# Antibody variants against a Bacteroides lipocalin-like protein

The target is a lipocalin-like domain-containing protein from Bacteroides.

Target sequence: MIACSNNQNMLVGKWKLVNTSSPQRMNKSLEKGLIWEFNEDNTYTSSSFEGVNSQGGWRAEGSILYMTDAGIADKDNTVGEMEMIKLTEDNLTVRISNGHDWIDLMFQKMIE

Starting antibody Fv, numbered sequentially along each chain: VH: EVTLKESGPALVKPTQTLTLTCTFSGFTAFDMLGTFGWIRQPPGKALEWLANIDTYEDKYYNPSLKNRLTISKDTSKNQVVLTMTNMDPVDTATYYCAREDILKKTVWGQGTMVTVSS VL: DIQMTQSPSSLSASVGDRVTITCLASEDIDDFLAWYQQKPGKAPKLLIYAADRLQSGVPSRFSGSGSGTDYTLTISSLQPEDFATYYCQQYDSDLWTFGGGTKVEIK

Predicted structure:
């Protein structure tokens, strides 16, 4: 009800991956300095120390973060969903799950 | 869910360069965190890994074929491309693309048969 | 690179039999092992990932076990539709490797 637009506003900015529930699976992403940048125009960029990895669209509805890949040639995009289990001005934790297994990604908002 | 589809020529002449394209569709939050790979299977033979490309565009090749293979990713088109030079009749095989996600699950394309003959 | 030795290369069994297939890795692969079923003319189908996780939609008669270098696929009660070739794959390293396959034939 009340926090939906507030969640989008909080997400705008750059977020650096600082921890995961499975460092072994995300070892390279932690090492490469994975950054997600969410823009006000609902675009995002995934980048690392070495440059841009990918780009796409994003939106948040309630506790769910949706991200799409901008490179898909047709309009039949499947929106991926991640649960935001923590969102503050400085911290974002998202959960990626397939029903049996899950991983939490913990981001910290970057100071310009 | 992400789906994969291989495309390319069904027939290639000896010495020609094969270019195969894997187009992925469907969006998931972790598509940009996965590894794409190419595998082939000659008729009646075991699976043979060819190449991988990860989220950060680090590339890995089968050492016995390294001089002939190039893998690349074009995220703007949702494509992974394999190039294999100097094709020979022994390279006749079904070629598959596959993806491993961050939850360690894999998904494969249906495969595309490539025949190398005059 | 990591070598995968799969055994046996073939076996014959009757419906209802317990079947085991093994893969031996040349070094510890930390449970990053998958098992695939492949029928002629079809792409490999994922059965087990992460050594012991059953893929959705796969019958519970299939199970995976093992750790370190030694891994096993078990079919607890062989069914006629299980006639196929089975492959293991390690994906602990950035260079994937597959076992040589095990052809399972129904008597």
């Amino acid at each position: 009800m009340i926090a939906c637009s507030n969640n989008q506003n909080m997400l705008v900015g750059k977020w650096k991956l600082v921890n995961t529930s499975s460092p072994q699976r995300m070892n390279k992403s932690l090492e490469k300095g994975l950054i997600w940048e969410f823009n006000e125009d609902n675009t995002y960029t995934s980048s690392s120390f070495e440059g841009v990895n990918s780009q796409g669209g994003w939106r948040a509805e309630g506790s769910i973060l949706y991200m799409t890949d901008a490179g898909i040639a047709d309009k039949d995009n499947t929106v991926g969903e991640m649960e935001m289990i923590k969102l503050t001005e400085d911290n974002l934790t998202v959960r990626i799950s397939n029903g049996h297994d899950w991983i939490d990604l913990m981001f910290q908002k970057m100071i310009e | 869910e992400v789906t994969l589809k291989e495309s390319g020529p069904a027939l290639v002449k000896p010495t020609q360069t094969l270019t195969l394209t894997c187009t992925f569709s469907g969006f998931t939050a972790f598509d940009m965190l996965g590894t794409f790979g190419w595998i082939r299977q000659p008729p009646g033979k075991a699976l043979e890994w060819l190449a991988n490309i990860d989220t950060y565009e680090d590339k890995y090749y089968n050492p016995s074929l390294k001089n002939r293979l190039t893998i690349s990713k074009d995220t703007s088109k949702n494509q992974v491309v394999l190039t294999m030079t100097n094709m020979d009749p022994v390279d006749t095989a079904t070629y598959y693309c596959a993806r491993e996600d961050i939850l360690k699950k894999t998904v494969w394309g249906q495969g595309t048969m490539v025949t190398v003959s005059s | 690179d990591i070598q995968m030795t799969q055994s046996p290369s073939s076996l014959s069994a009757s419906v209802g039999d317990r079947v085991t297939i093994t893969c031996l890795a040349s070094e510890d692969i930390d449970d990053f092992l998958a098992w695939y079923q492949q029928k002629p003319g079809k792409a490999p189908k994922l059965l087990i990932y992460a050594a012991d996780r059953l893929q959705s939609g796969v019958p519970s008669r299939f199970s995976g076990s093992g750790s370190g270098t030694d891994y096993t696929l078990t079919i607890s009660s062989l069914q006629p539709e299980d006639f196929a070739t089975y492959y293991c794959q390690q994906y602990d390293s950035d260079l994937w490797t597959f076992g040589g396959g095990t052809k399972v034939e129904i008597k």

All structures and binding outcomes here are computed from modelled complexes, and none is measured.

## 1. Heavy F27L + T55H + D58F

Heavy Phe27 in CDR-H1 rests against target Asp69. In CDR-H2, heavy Thr55 touches target Asn53, while heavy Asp58 forms salt bridges with target Lys28 and Lys32, close to Glu50. Replacing all three is predicted to weaken binding relative to the start. The candidate has no reliable pose, so the missing charge beside the lysines is only a possible explanation.

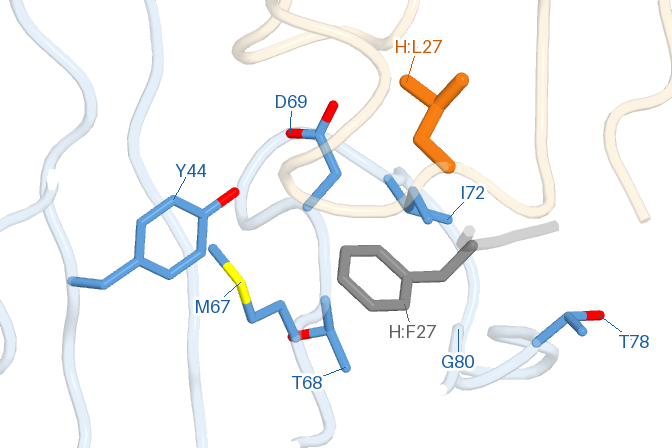
Heavy F27L laid onto the earlier pose, with the old side chain gray, the new one orange and target residues, including Asp69 and Thr78, blue. Dashes in these pictures mark polar contacts in a single prediction; some don't hold up in repeat predictions, and the text doesn't count them.

## 2. Heavy F30A

The ring of heavy Phe30 in CDR-H1 lies against target Ile96. With alanine here, predicted affinity rises, and this candidate becomes the running best. Heavy Ala30 only grazes Ile96, but heavy Ala29 now reaches target Gly80 and Ile96, and heavy Leu33 meets target Leu34. The bulky ring may have kept its neighbors from settling onto the surface.

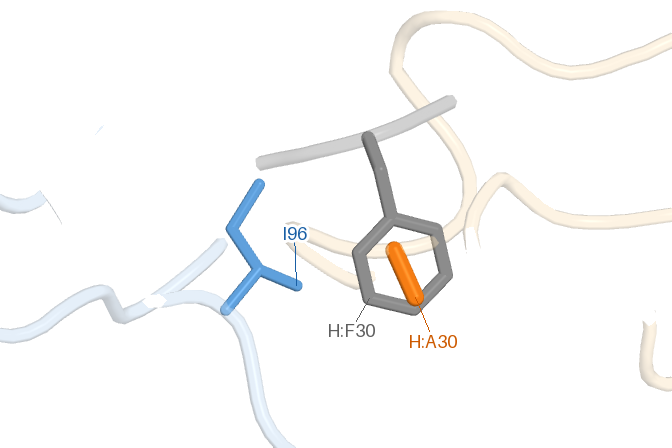
Heavy F30A beside target Ile96.

## 3. Heavy D54Q + heavy Y60Q + light R53Y

Heavy Asp54 and Tyr60 hold target Lys28 through a salt bridge and a hydrogen bond, respectively, and light Arg53 in CDR-L2 pairs with target Asp101. The calculation strongly disfavors this candidate. The pose moves, neither glutamine keeps a steady contact, light Tyr53 lies on target His100, and light Tyr49 loses its hydrogen bond to target Asp101. Removing charge pairs at two separate sites probably loosens the whole arrangement.

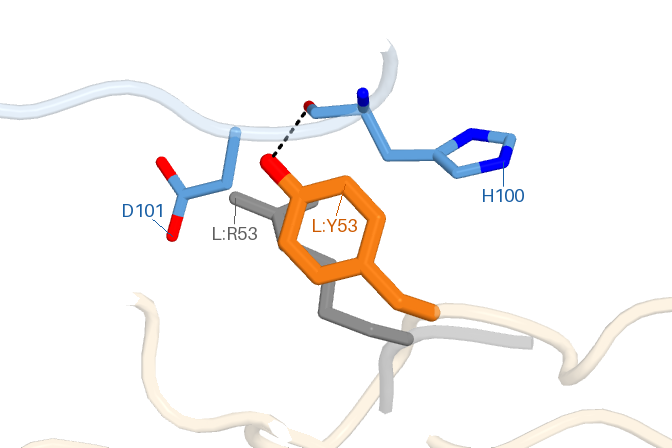
Light R53Y with target His100 and Asp101.

## 4. Heavy A29L + Y56E + K105R

Heavy Ala29 fits against target Gly80, Met82 and Ile96, and heavy Lys105 brushes target Asn98. Heavy Tyr56 nestles among target Lys28, Ser29, Lys32, Ser48 and Asn53, hydrogen bonding to Ser29. Predicted affinity falls sharply with these edits. No dependable pose emerges to explain it, though losing such a well-surrounded ring and crowding the alanine's site are both plausible costs.

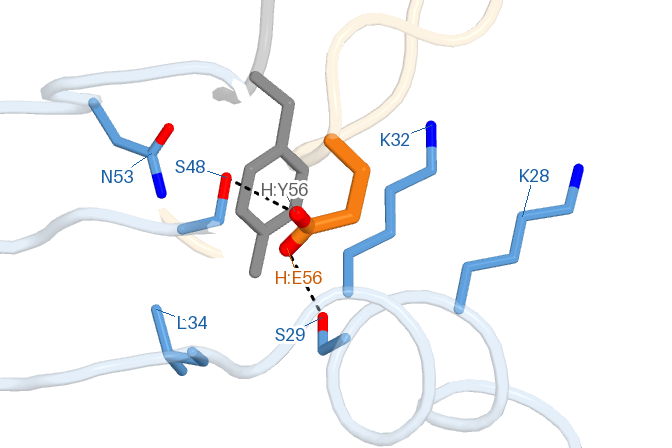
Heavy Y56E with target Lys28, Ser29, Lys32 and their neighbors.

## 5. Heavy L33F + T55Y

Heavy Leu33 contacts target Leu34, while heavy Thr55 now scarcely reaches target Asn53. The pair of edits is predicted to strengthen binding and is carried forward. Heavy Phe33 spans target Met26, Leu34 and Trp36, a hydrophobic patch suited to an aromatic ring. Heavy Tyr55 lies along target Asn53 and Ser54 and hydrogen bonds to Ser46 and Ser54. These gains apparently outweigh the contacts that heavy Ala29 and Met32 lose with target Met82 and Tyr44.

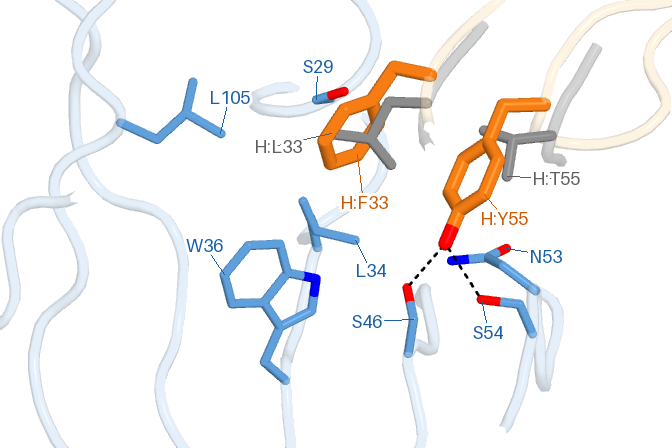
Heavy L33F + T55Y with target residues including Leu34, Trp36, Ser46 and Ser54.

## 6. Heavy Y56Q + heavy D58Q + light Y49S

Heavy Tyr56 and Asp58 both engage target Lys28 and Lys32, and light Tyr49, a framework residue, hydrogen bonds to target Asp101. By the score, the candidate is far inferior to the running best. In a displaced pose, the glutamines find only target Val52, light Ser49 has no stable partner, and heavy Asp54 loses its salt bridge. Glutamine offers neither a flat ring nor a negative charge, which may be why the lysines are released.

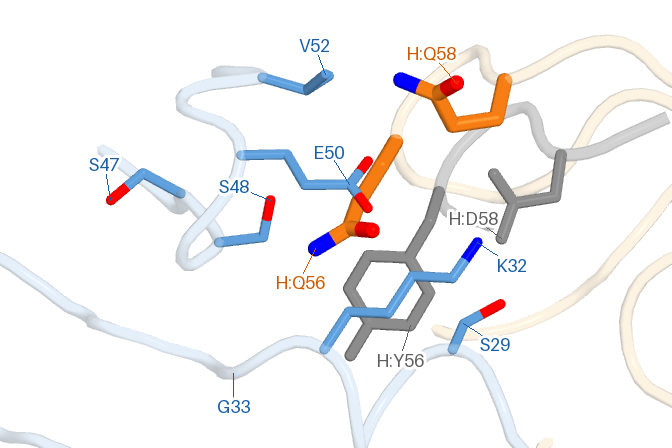
Heavy Y56Q + D58Q with target residues including Ser29, Lys32 and Val52.

## 7. Heavy K105E

Heavy Lys105 in CDR-H3 makes only glancing contact with target Asn98. Reversing its charge leaves predicted affinity about the same, so the edit is not kept. The glutamate does hydrogen bond to Asn98, but such a bond may do little more than replace one to water.

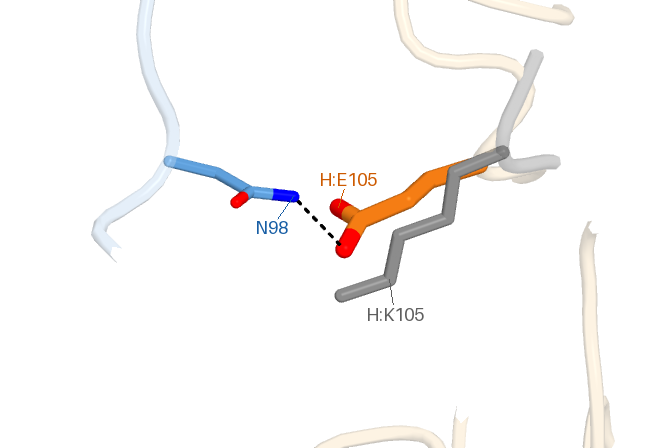
Heavy K105E beside target Asn98.

## 8. Heavy F27L + A29S

In the running best, heavy Phe27 skims target Thr78 and Val79, and heavy Ala29 sits on target Gly80 and Ile96. The calculation finds little difference, and neither edit is retained. Heavy Leu27 contacts target Val79, while heavy Ser29 gives up Ile96 but hydrogen bonds to the target backbone at Val79 and Glu81. This looks like an even trade between nonpolar and polar contacts.

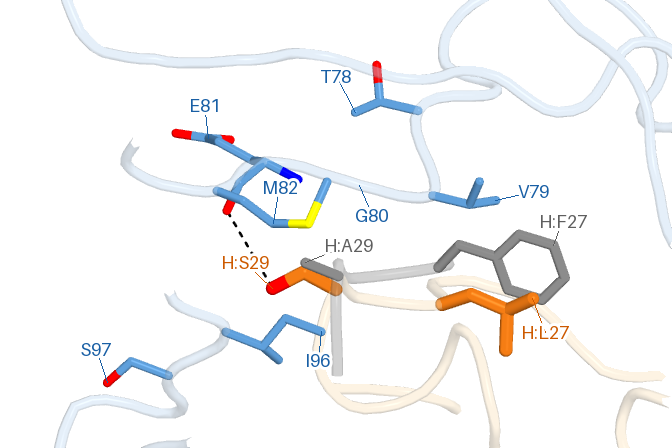
Heavy F27L + A29S along target Thr78 to Met82, near Ile96.

## 9. Heavy Y55S

Heavy Tyr55 hydrogen bonds to target Ser46 and Ser54 and covers Asn53. Serine in its place is expected to reduce affinity. It keeps only a faint contact with Asn53, and both hydrogen bonds disappear. This single edit isolates the tyrosine's contribution and suggests that a hydroxyl needs the ring's reach and packing to be useful here.

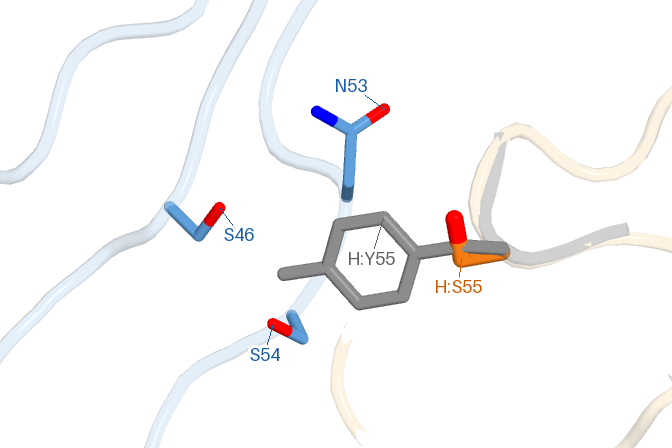
Heavy Y55S with target Ser46, Asn53 and Ser54.

## 10. Heavy Y55F + heavy Y56F + light F32Y

Heavy Tyr55 and Tyr56 together hydrogen bond to target Ser46, Ser54 and Ser29, while light Phe32 in CDR-L1 leans on target Arg25. This combination is disfavored by the calculation. Both heavy-chain rings still contact the target, and light Tyr32 stays on Arg25, but the bonds to the serines are gone. The missing hydroxyls are the likeliest cause, although their shares cannot be separated.

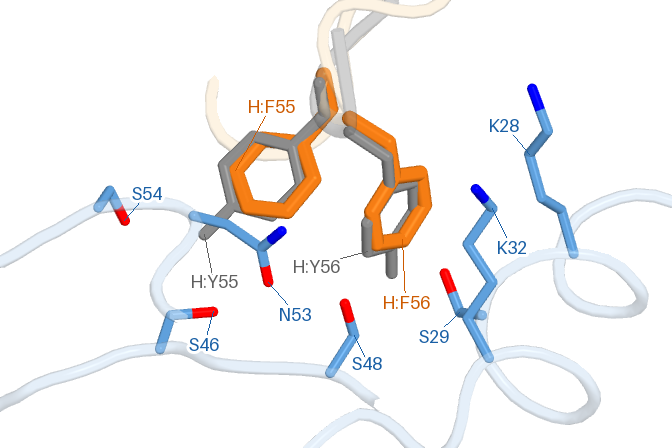
Heavy Y55F + Y56F with target residues including Ser29, Ser46 and Ser54.

## 11. Heavy F33V + Y56E + K104E

Heavy Phe33 covers target Met26, Leu34 and Trp36, heavy Tyr56 lies against the target helix carrying Lys28 and Lys32, and heavy Lys104 grazes target Arg25. The edits are predicted to weaken binding greatly. Heavy Glu56 and Glu104 form salt bridges with target Lys32 and Arg25, but heavy Val33 retains only Met26, and heavy Asp54 parts from Lys28. New charge pairs seem unable to repay the lost packing and the disturbance to CDR-H2.

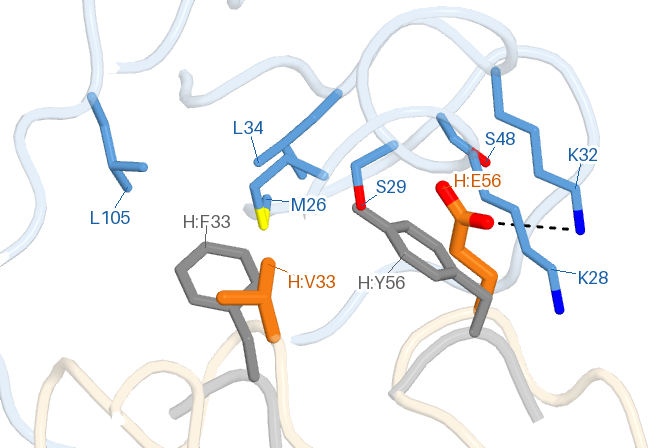
Heavy F33V + Y56E with target residues including Met26, Lys32 and Leu34.

## 12. Heavy D101N + K104G + K105E

Within CDR-H3, heavy Asp101 has no steady partner on the target, and heavy Lys104 and Lys105 just reach target Arg25 and Asn98. The calculation favors this candidate, making it the running best. Heavy Asn101 and Ile102 gain backbone hydrogen bonds to Arg25, and heavy Glu105 both packs against and hydrogen bonds to Asn98.

Glycine's flexibility and the removal of a positive charge near the arginine may help the loop settle. Heavy K105E alone made little difference, which points to the other edits or to the combination.

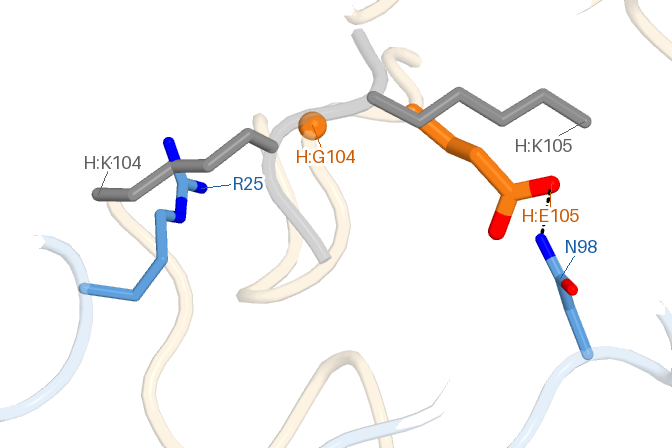
Heavy K104G + K105E with target Arg25 and Asn98.

## 13. Heavy Y55K + D58Y

Heavy Tyr55 links target Ser46 and Ser54, and heavy Asp58 pairs with target Lys28 and Lys32 despite the like charge of nearby Glu50. Predicted affinity falls when both are replaced. Heavy Tyr58 hydrogen bonds to Lys32 and Glu50, and light Asp94 picks up Lys28, but heavy Lys55 hardly engages the target. The new contacts probably fail to cover the loss of the ring at heavy 55 and the acid at heavy 58.

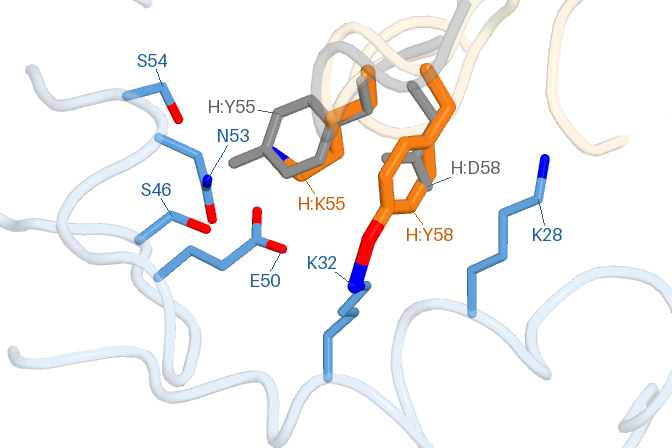
Heavy Y55K + D58Y with target residues including Lys32, Ser46, Glu50 and Ser54.

## 14. Heavy R99Y

Heavy Arg99, at the base of CDR-H3, makes no lasting contact with the target. Predicted binding is essentially unchanged by tyrosine, and the running best stands. The new side chain also finds no partner. Contacts around target Thr78 and Gly80 pass from heavy Phe27 and Ala29 to heavy Thr28, apparently without net benefit.

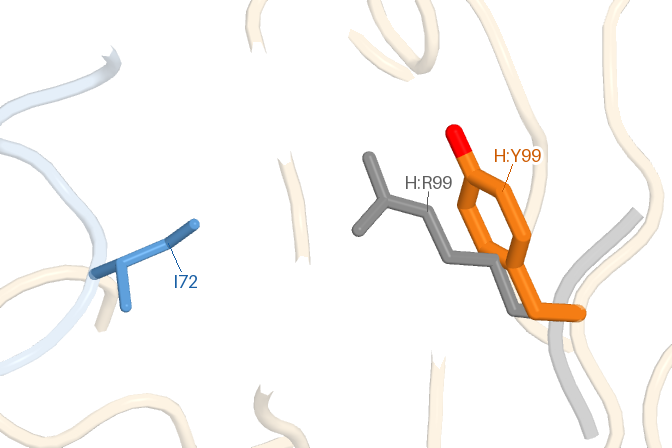
Heavy R99Y with target Ile72.

## 15. Heavy A29P + M32L + Y56E

Heavy Ala29 touches target Gly80, Met82 and Ile96, heavy Met32 meets target Trp36 and Met67, and heavy Tyr56 occupies its site beside target Ser29. A large drop in affinity is expected for this candidate. The proline and leucine keep most of the old contacts. Heavy Glu56, however, reaches only target Lys32 and Asn53, and heavy Tyr55 loses its bonds to Ser46 and Ser54. Suspicion again falls on the missing ring, though it is not removed in isolation.

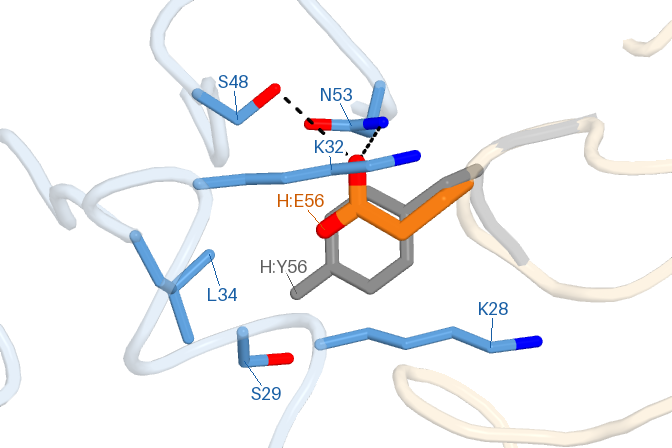
Heavy Y56E with target residues including Ser29, Lys32 and Asn53.

## 16. Heavy E105Q

Heavy Glu105 lies against target Asn98 and hydrogen bonds to it. By the score, glutamine is level with glutamate, which stays in place. The amide preserves both interactions, suggesting that this neutral partner does not require a negative charge.

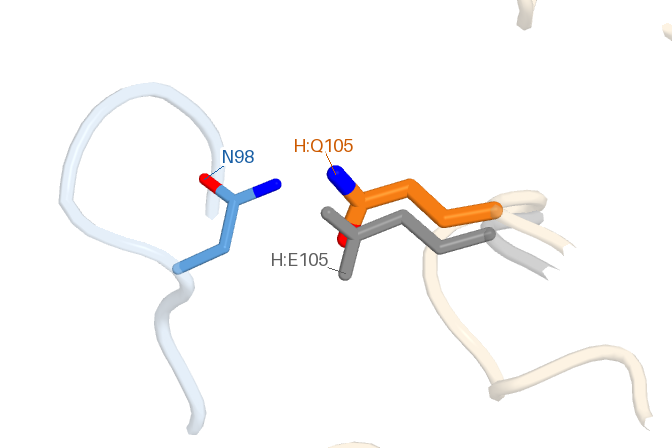
Heavy E105Q beside target Asn98.

## 17. Heavy G26F + T28Y + Y55N

Heavy Gly26 and Thr28 make marginal contacts around target Thr78, while heavy Tyr55 bonds to target Ser46 and Ser54. The candidate is inferior by the score. Neither new CDR-H1 ring does more than brush the target, and heavy Asn55 only skims target Asn53. As with serine, a short polar side chain seems unable to stand in for the tyrosine.

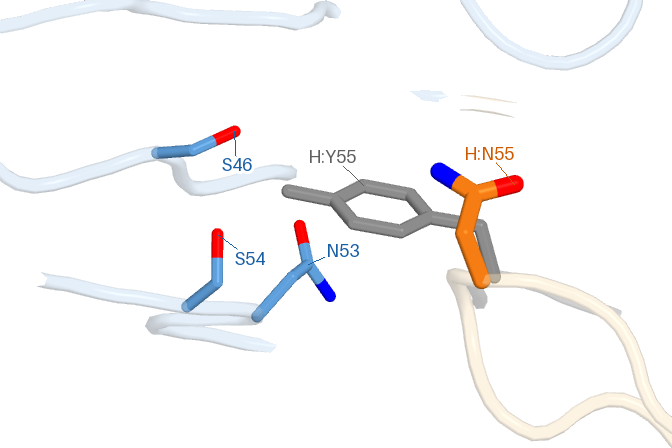
Heavy Y55N with target Ser46, Asn53 and Ser54.

## The overall best and what the predictions favor

Candidate 12 is the overall best, with far stronger predicted binding than the start and a confidently modelled interface. It carries heavy F30A + L33F + T55Y + D101N + K104G + K105E.

Its sequence: VH: EVTLKESGPALVKPTQTLTLTCTFSGFTAADMFGTFGWIRQPPGKALEWLANIDYYEDKYYNPSLKNRLTISKDTSKNQVVLTMTNMDPVDTATYYCARENILGETVWGQGTMVTVSS VL: DIQMTQSPSSLSASVGDRVTITCLASEDIDDFLAWYQQKPGKAPKLLIYAADRLQSGVPSRFSGSGSGTDYTLTISSLQPEDFATYYCQQYDSDLWTFGGGTKVEIK

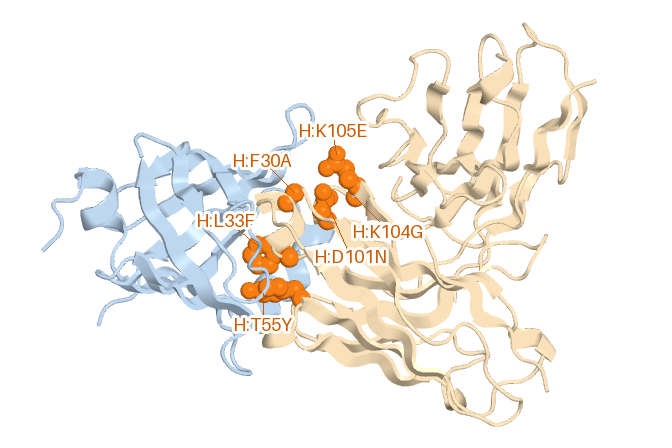
The whole final complex, with the target pale blue, the binder pale orange and side chains that differ from the start as orange spheres.

In CDR-H2, the predictions favor tyrosines at heavy 55 and 56, with rings for packing and hydroxyls for the target's serines. Around them, aspartates at heavy 54 and 58 and heavy Tyr60 complement the target's Lys28 and Lys32 patch. In CDR-H1, the preference is for a small residue at heavy 30, alongside hydrophobic heavy Met32 and an aromatic ring at heavy 33 facing target Trp36.

In CDR-H3, the favored design sets hydrophobic heavy Ile102 and Leu103 against the surface around target Ile103. It combines heavy Asn101 and Gly104 in a loop that hydrogen bonds to target Arg25, and either glutamate or glutamine serves at heavy 105. Light Tyr49 and Arg53 give target Asp101 a hydrogen bond and a countercharge.

The predictions argue against restoring bulk at heavy 30 or shortening heavy 55. Their largest penalties fall on candidates that remove the ring at heavy 56 or strip away partners of target Lys28 and Asp101 together, although that evidence comes entirely from combined edits.